# Changes to a minibinder against a Rhodothermaceae nucleotidyltransferase family protein

Target sequence: MPTHNSITGMPRLQPEVQHALAFTRQWLQRAYGERLHHLILYGSQARGEAHAESDVDLILVLQGPVDIATELKRLTVLKLELLDRFGRYVSFQPVDVHTFQDTSHPFFRNVHAEGISLL

Starting binder sequence: DEELLREFIREMRRFRREAEEVEDEEELRELMERFIDFMEEMRDRGFPIGAEAYMLIYEFASFVMRRLRRRRRRRR

A model of the two together, with the target as the first chain:
Amino acid sequence: MPTHNSITGMPRLQPEVQHALAFTRQWLQRAYGERLHHLILYGSQARGEAHAESDVDLILVLQGPVDIATELKRLTVLKLELLDRFGRYVSFQPVDVHTFQDTSHPFFRNVHAEGISLL
Amino acid sequence: DEELLREFIREMRRFRREAEEVEDEEELRELMERFIDFMEEMRDRGFPIGAEAYMLIYEFASFVMRRLRRRRRRRR
Repeated sequence: MPTHNSITGMPRLQPEVQHALAFTRQWLQRAYGERLHHLILYGSQARGEAHAESDVDLILVLQGPVDIATELKRLTVLKLELLDRFGRYVSFQPVDVHTFQDTSHPFFRNVHAEGISLL
Repeated sequence: DEELLREFIREMRRFRREAEEVEDEEELRELMERFIDFMEEMRDRGFPIGAEAYMLIYEFASFVMRRLRRRRRRRR
């Protein structure tokens, strides 16, 4: 990703989104430790096109094999906590590093171009 | 395996249709639990999850969670 898309160059976000992202980052760092390779904001929030009710879209890039069922169970707990605490729906897509780097798929190509790393 | 891929796509279409018809929060939660069980079954059968499969899974999970968000805001 381009260096000007670093966390220091993040678009202005609503306060509740900022708080939800901070909580999310800390939660994920505790849960995954060194497996947490990237946490990437994409979609309307990353493009600066978000409005008051926009969702928050995140890609969770993990080192090593990803068992989707295990990660969905774990992430559902976090999503409900975020909704309860901050009133925001935060969506997660857990992917392994290898799949994330496969830019033959348009989705990942767009994320590489527009995504903002939160780590 | 082409047979596993065809089964995956068929079941994803089925889950999506069910999600579009379900209105109750508990039914949506039960649907998500069944979806997770299906993912465990596909893992146990060796289904390789590539980028397109990740997108289908993500789209379904996001659809269900958005429905749960609306129900929680109205039914609390």

All structures and binding outcomes here are computed, and no affinity measurement backs them.

## R66F

Replacing Arg66 in the binder's third helix with phenylalanine scores below the parent, the best design so far. Neither sequence is placed reliably on the target, so contacts cannot explain the difference.

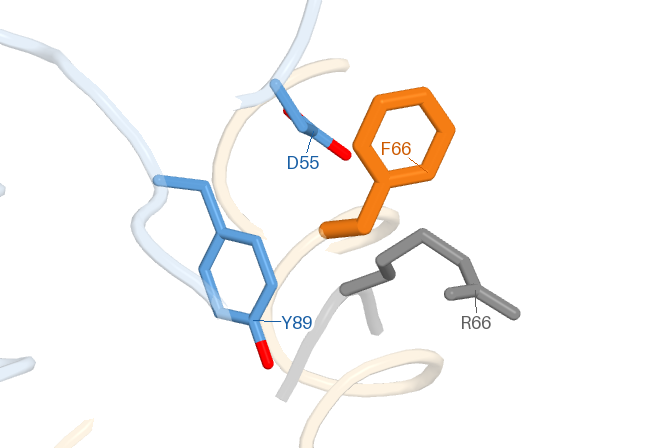
R66F near target Asp55 and Tyr89, with the old side chain gray, the new one orange and target residues blue. Here and below, any dashes link polar atoms that lie close in one sampled model; the text counts only contacts that most of the models share.

## R69H

With histidine for Arg69, one turn further along, predicted binding is essentially unchanged. The binder still has no well-defined position on the target, so this says little about either side chain.

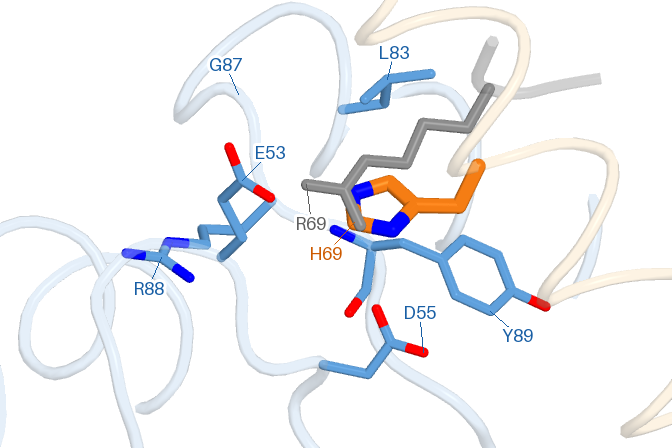
R69H with target residues including Glu53, Asp55 and Tyr89.

## Y54F

Changing Tyr54 in the third helix to phenylalanine is computed to be favorable. The binder now adopts a credible pose, with Phe54 against target Gln93, Val95, Phe107 and Phe108. The change removes only a hydroxyl group, which is probably costly to bury in this largely nonpolar patch. This variant becomes the parent.

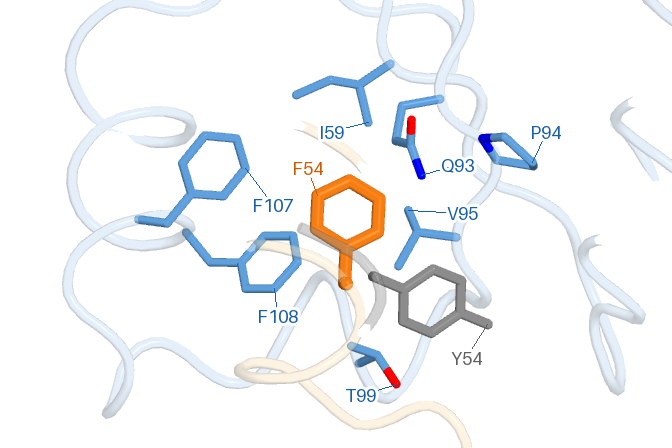
Y54F with target residues including Gln93, Val95, Phe107 and Phe108.

## Y58S

Serine in place of Tyr58, a turn beyond Phe54, scores below the parent. The tyrosine rests against target Gln93 and Phe107, and without it the pose becomes uncertain. Serine is probably too small to cover that surface, and Tyr58 stays.

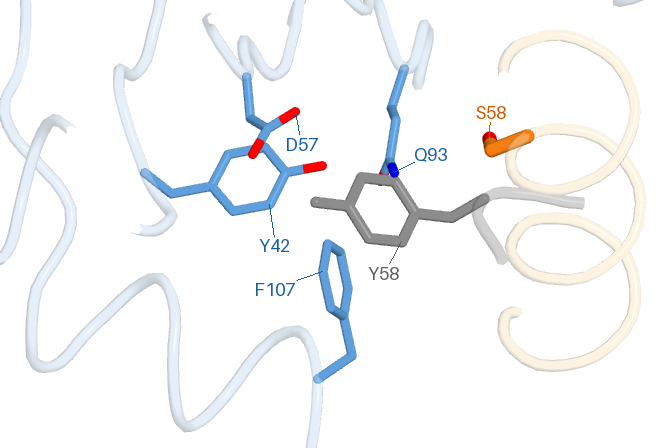
Y58S with target Tyr42, Asp57, Gln93 and Phe107.

## M65N

When Met65 in the third helix becomes asparagine, predicted binding is greatly improved. Methionine contacts target Lys79 and Tyr89, whereas asparagine lies against Tyr89 and Ser91, both on a strand. Elsewhere, binder Glu52 gains a hydrogen bond to target His105, and binder Tyr58 gains packing with target Tyr42 and Asp57. A shorter, polar side chain may let the whole helix settle more closely. The change is carried forward.

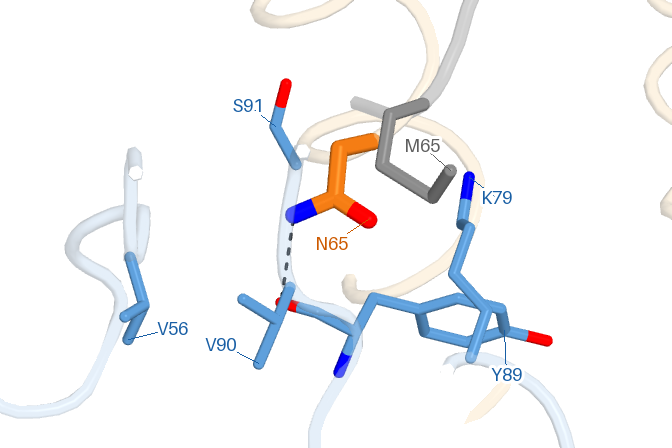
M65N with target residues including Lys79, Tyr89 and Ser91.

## R43K, Y58I and N65M

Combining R43K in the second helix with Y58I and N65M in the third scores far below the parent. No dependable pose remains. In the parent, Arg43 forms a salt bridge with target Asp67, and Asn65 contacts target Tyr89 and Ser91. Tyr58 touches target Tyr42, Asp57, Ile59, Gln93 and Phe107, and hydrogen-bonds to Asp57, which an isoleucine side chain cannot do. Restoring Met65 undoes a large predicted gain, but each change's share of this loss is unknown.

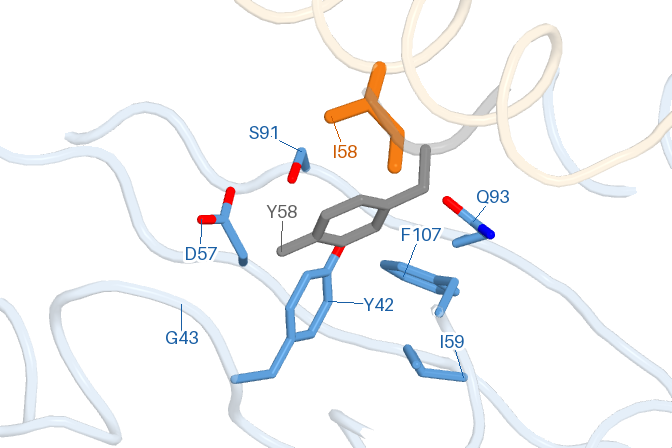
Y58I with target residues including Tyr42, Asp57, Gln93 and Phe107.

## A51P and N65T

Making A51P and N65T together in the third helix is computed to be unfavorable. Pro51 keeps alanine's contacts with target His105 and Phe108 and adds Thr99 and Asp102. Thr65, like asparagine, lies against target Tyr89 and Ser91. These contacts do not explain the decline, and the parent is kept.

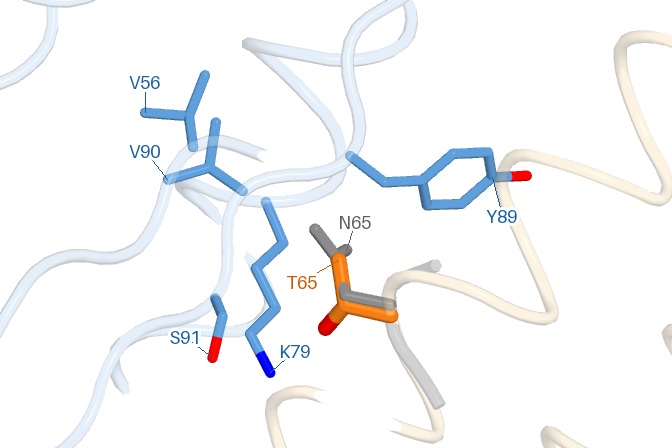
N65T with target residues including Tyr89 and Ser91.

## A51P

With A51P alone, predicted binding is reduced. Here proline touches target His105 but not Phe108. Binder Glu52 also loses its hydrogen bond to target His105, while binder Phe54 and Asn65 lose contact with target Ile59 and Ser91, respectively. Proline's rigid ring may shift the start of the helix, and it could account for the preceding result too. Ala51 stays.

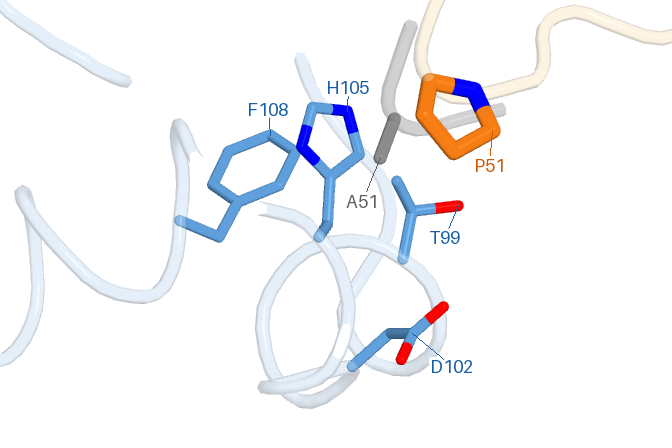
A51P with target Thr99, Asp102, His105 and Phe108.

## I49V, A61N and N65T

The combination of I49V, in the loop before the third helix, with A61N and N65T scores above the parent. Val49 keeps isoleucine's contact with target Ile68 and adds a backbone hydrogen bond to target Thr99. Ala61 only grazes target Ser91 and Gln93, whereas Asn61 packs against Gln93 and hydrogen-bonds to it and to the backbone of target Phe92. Thr65 retains the contacts with target Tyr89 and Ser91.

Binder Tyr58 gains a backbone hydrogen bond with target Gln93, although binder Phe54 loses contact with target Ile59. An amide suits the polar groups of an exposed strand, making Asn61 a plausible contributor, but no change is isolated here. All three are carried forward.

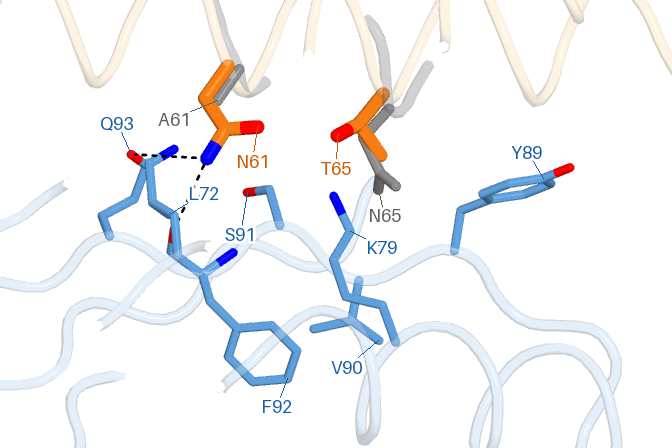
N65T and A61N with target residues including Tyr89, Ser91, Phe92 and Gln93.

## R71L

Leucine for Arg71, late in the third helix, is computed to be favorable. Neither side chain touches the target consistently. Binder Thr65 gains contact with target Asp55, and binder Arg66 trades its packing and salt bridge with that aspartate for a backbone hydrogen bond. Binder Asn61 stops packing against target Gln93.

These shifts do not clearly explain the gain. Leucine may help indirectly, by easing charge repulsion in the binder's arginine-rich end. This variant becomes the parent.

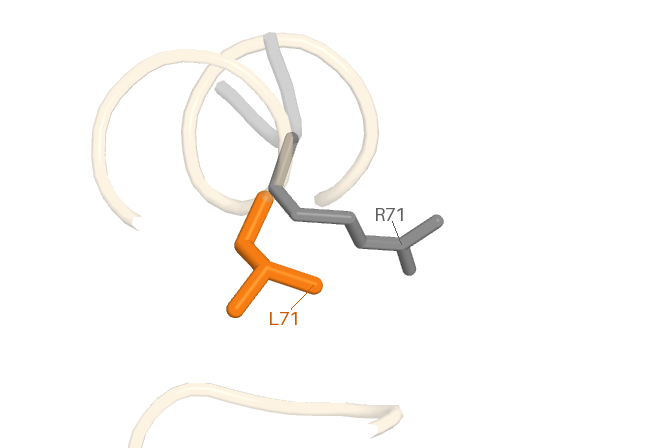
R71L, with no target residue close enough to be drawn.

## A19V

Valine for Ala19 in the first helix scores about level with the parent. Neither residue makes lasting contact with the target. Binder Ser62 loses a hydrogen bond to target Asp57, and binder Arg69 loses packing with target Glu53, at no evident cost. Ala19 is retained.

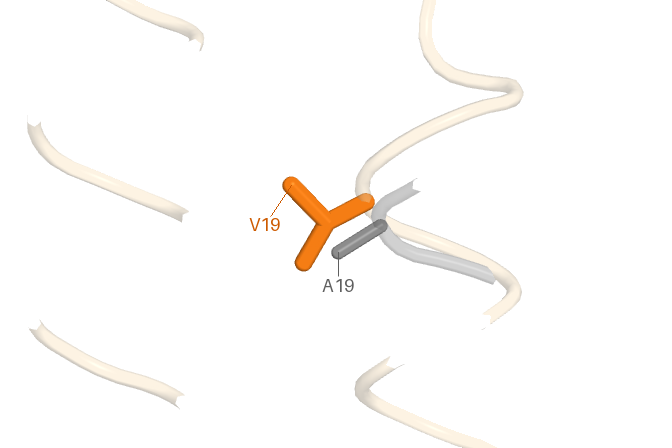
A19V, with no target residue near enough to appear.

## E52P, Y58S and R72K

With E52P, Y58S and R72K, all in the third helix, predicted binding is reduced. Pro52 touches target His105 but lacks glutamate's hydrogen bond to it. Ser58 contacts only target Gln93, giving up tyrosine's packing with Tyr42, Asp57 and Phe107 and its hydrogen bond to Asp57. Lys72 keeps arginine's contact with target Tyr89 and adds Leu83.

Binder Ser62 gains a hydrogen bond to target Gln93, while binder Arg66 loses its bond to target Asp55. Losing the ring at position 58 is a likely cause, since Y58S alone scores below its own parent, though Pro52 may contribute. None of the changes is kept.

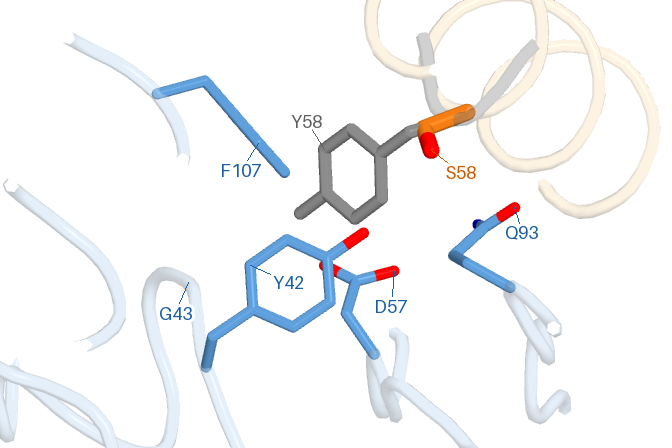
Y58S with target Tyr42, Gly43, Asp57, Gln93 and Phe107.

## M32K and M39L

Changing Met32 to lysine and Met39 to leucine, both in the second helix, scores above the parent. Met39 contacts target Ile68, whereas Leu39 rests on the neighboring Ala69, a small nonpolar helix surface that suits leucine. Met32 has no persistent target contact, and Lys32 brings a positive charge near target Lys79, which would ordinarily be a penalty. The contacts do not establish which change helps, and both are carried forward.

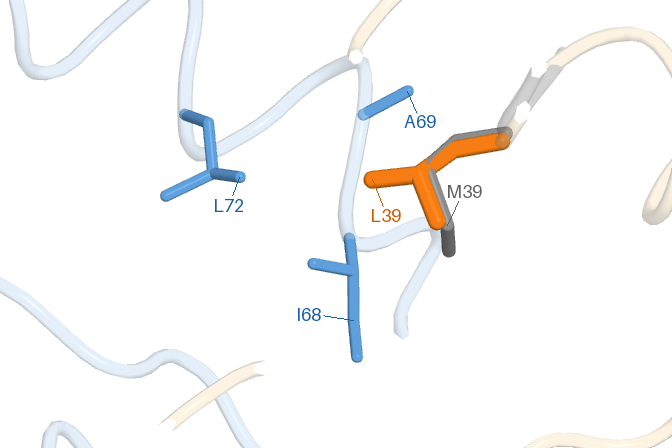
M39L with target Ile68, Ala69 and Leu72.

## R72K

On its own, R72K leaves predicted binding about the same. Lysine again keeps the contact with target Tyr89 and adds Leu83. Either long, positively charged side chain appears to serve here, and Arg72 stays.

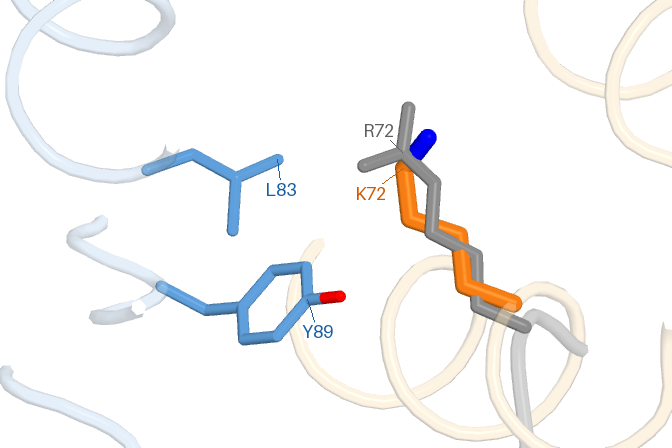
R72K with target Leu83 and Tyr89.

## R66E

Reversing the charge of Arg66 with glutamate is computed to be roughly neutral. The backbone hydrogen bond with target Asp55 gives way to a glancing contact, and binder Ser62 loses its hydrogen bond to target Asp57. Arg66 forms no salt bridge in this parent, which may explain why its charge matters little. The change is not adopted.

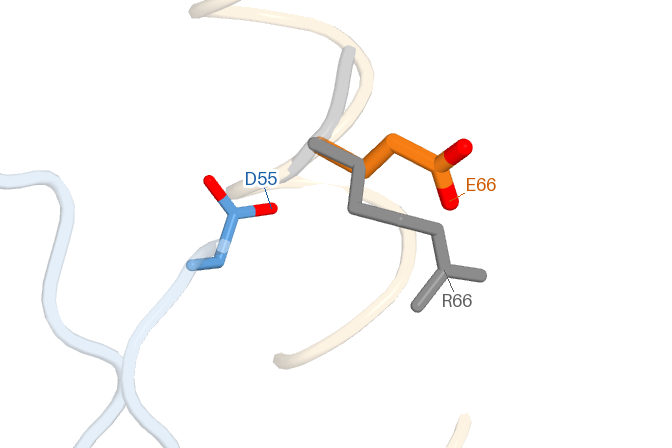
R66E beside target Asp55.

## R66K

Lysine at the same position also scores about level with the parent. It only brushes target Asp55, without arginine's backbone hydrogen bond. Similar results for opposite charges suggest that this position contributes little directly, and Arg66 remains.

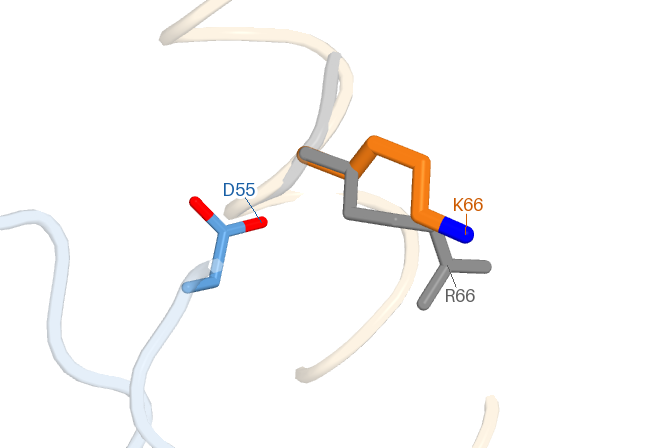
R66K beside target Asp55.

## The final design

The best design overall is the variant that introduces M32K and M39L. It differs from the start by M32K, M39L, I49V, Y54F, A61N, M65T and R71L, has a confidently modelled interface, and scores far above the starting binder.

Final binder sequence: DEELLREFIREMRRFRREAEEVEDEEELRELKERFIDFLEEMRDRGFPVGAEAFMLIYEFNSFVTRRLRRLRRRRR

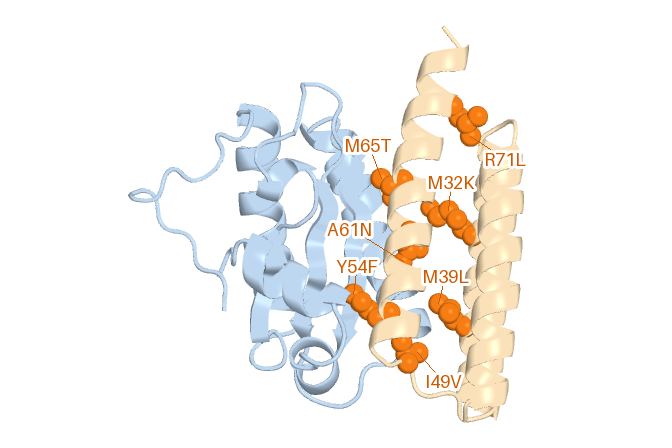
The final complex, with the target pale blue, the binder pale orange and the side chains that differ from the start shown as orange spheres.

## What the target wants from a binder

The predictions favor an interface carried mainly by the third helix, with two aromatic anchors. Binder Phe54 supplies a nonpolar ring for the patch around target Val95, Phe107 and Phe108. Binder Tyr58 covers target Tyr42, Ile59, Gln93 and Phe107 and hydrogen-bonds to target Asp57. Nearby, binder Ala51 and Glu52 meet target His105.

Along the target's strands, compact polar residues are favored: asparagine or threonine at binder position 65 against target Tyr89, and possibly asparagine at 61, bonded to target Gln93. The binder's second helix offers nonpolar Ile36 and Leu39 to target Ala69. Modelled salt bridges join binder Glu40, Arg43, Arg69 and Arg73 to target Lys73, Asp67, Asp55 and Glu53, respectively, though their individual value is not established.

Away from the interface, leucine is favored over arginine at binder position 71. Position 66 tolerates either charge, and 72 accepts lysine or arginine. The predictions argue against proline at 51, tyrosine at 54, replacing the ring at 58 with serine, and methionine at 65.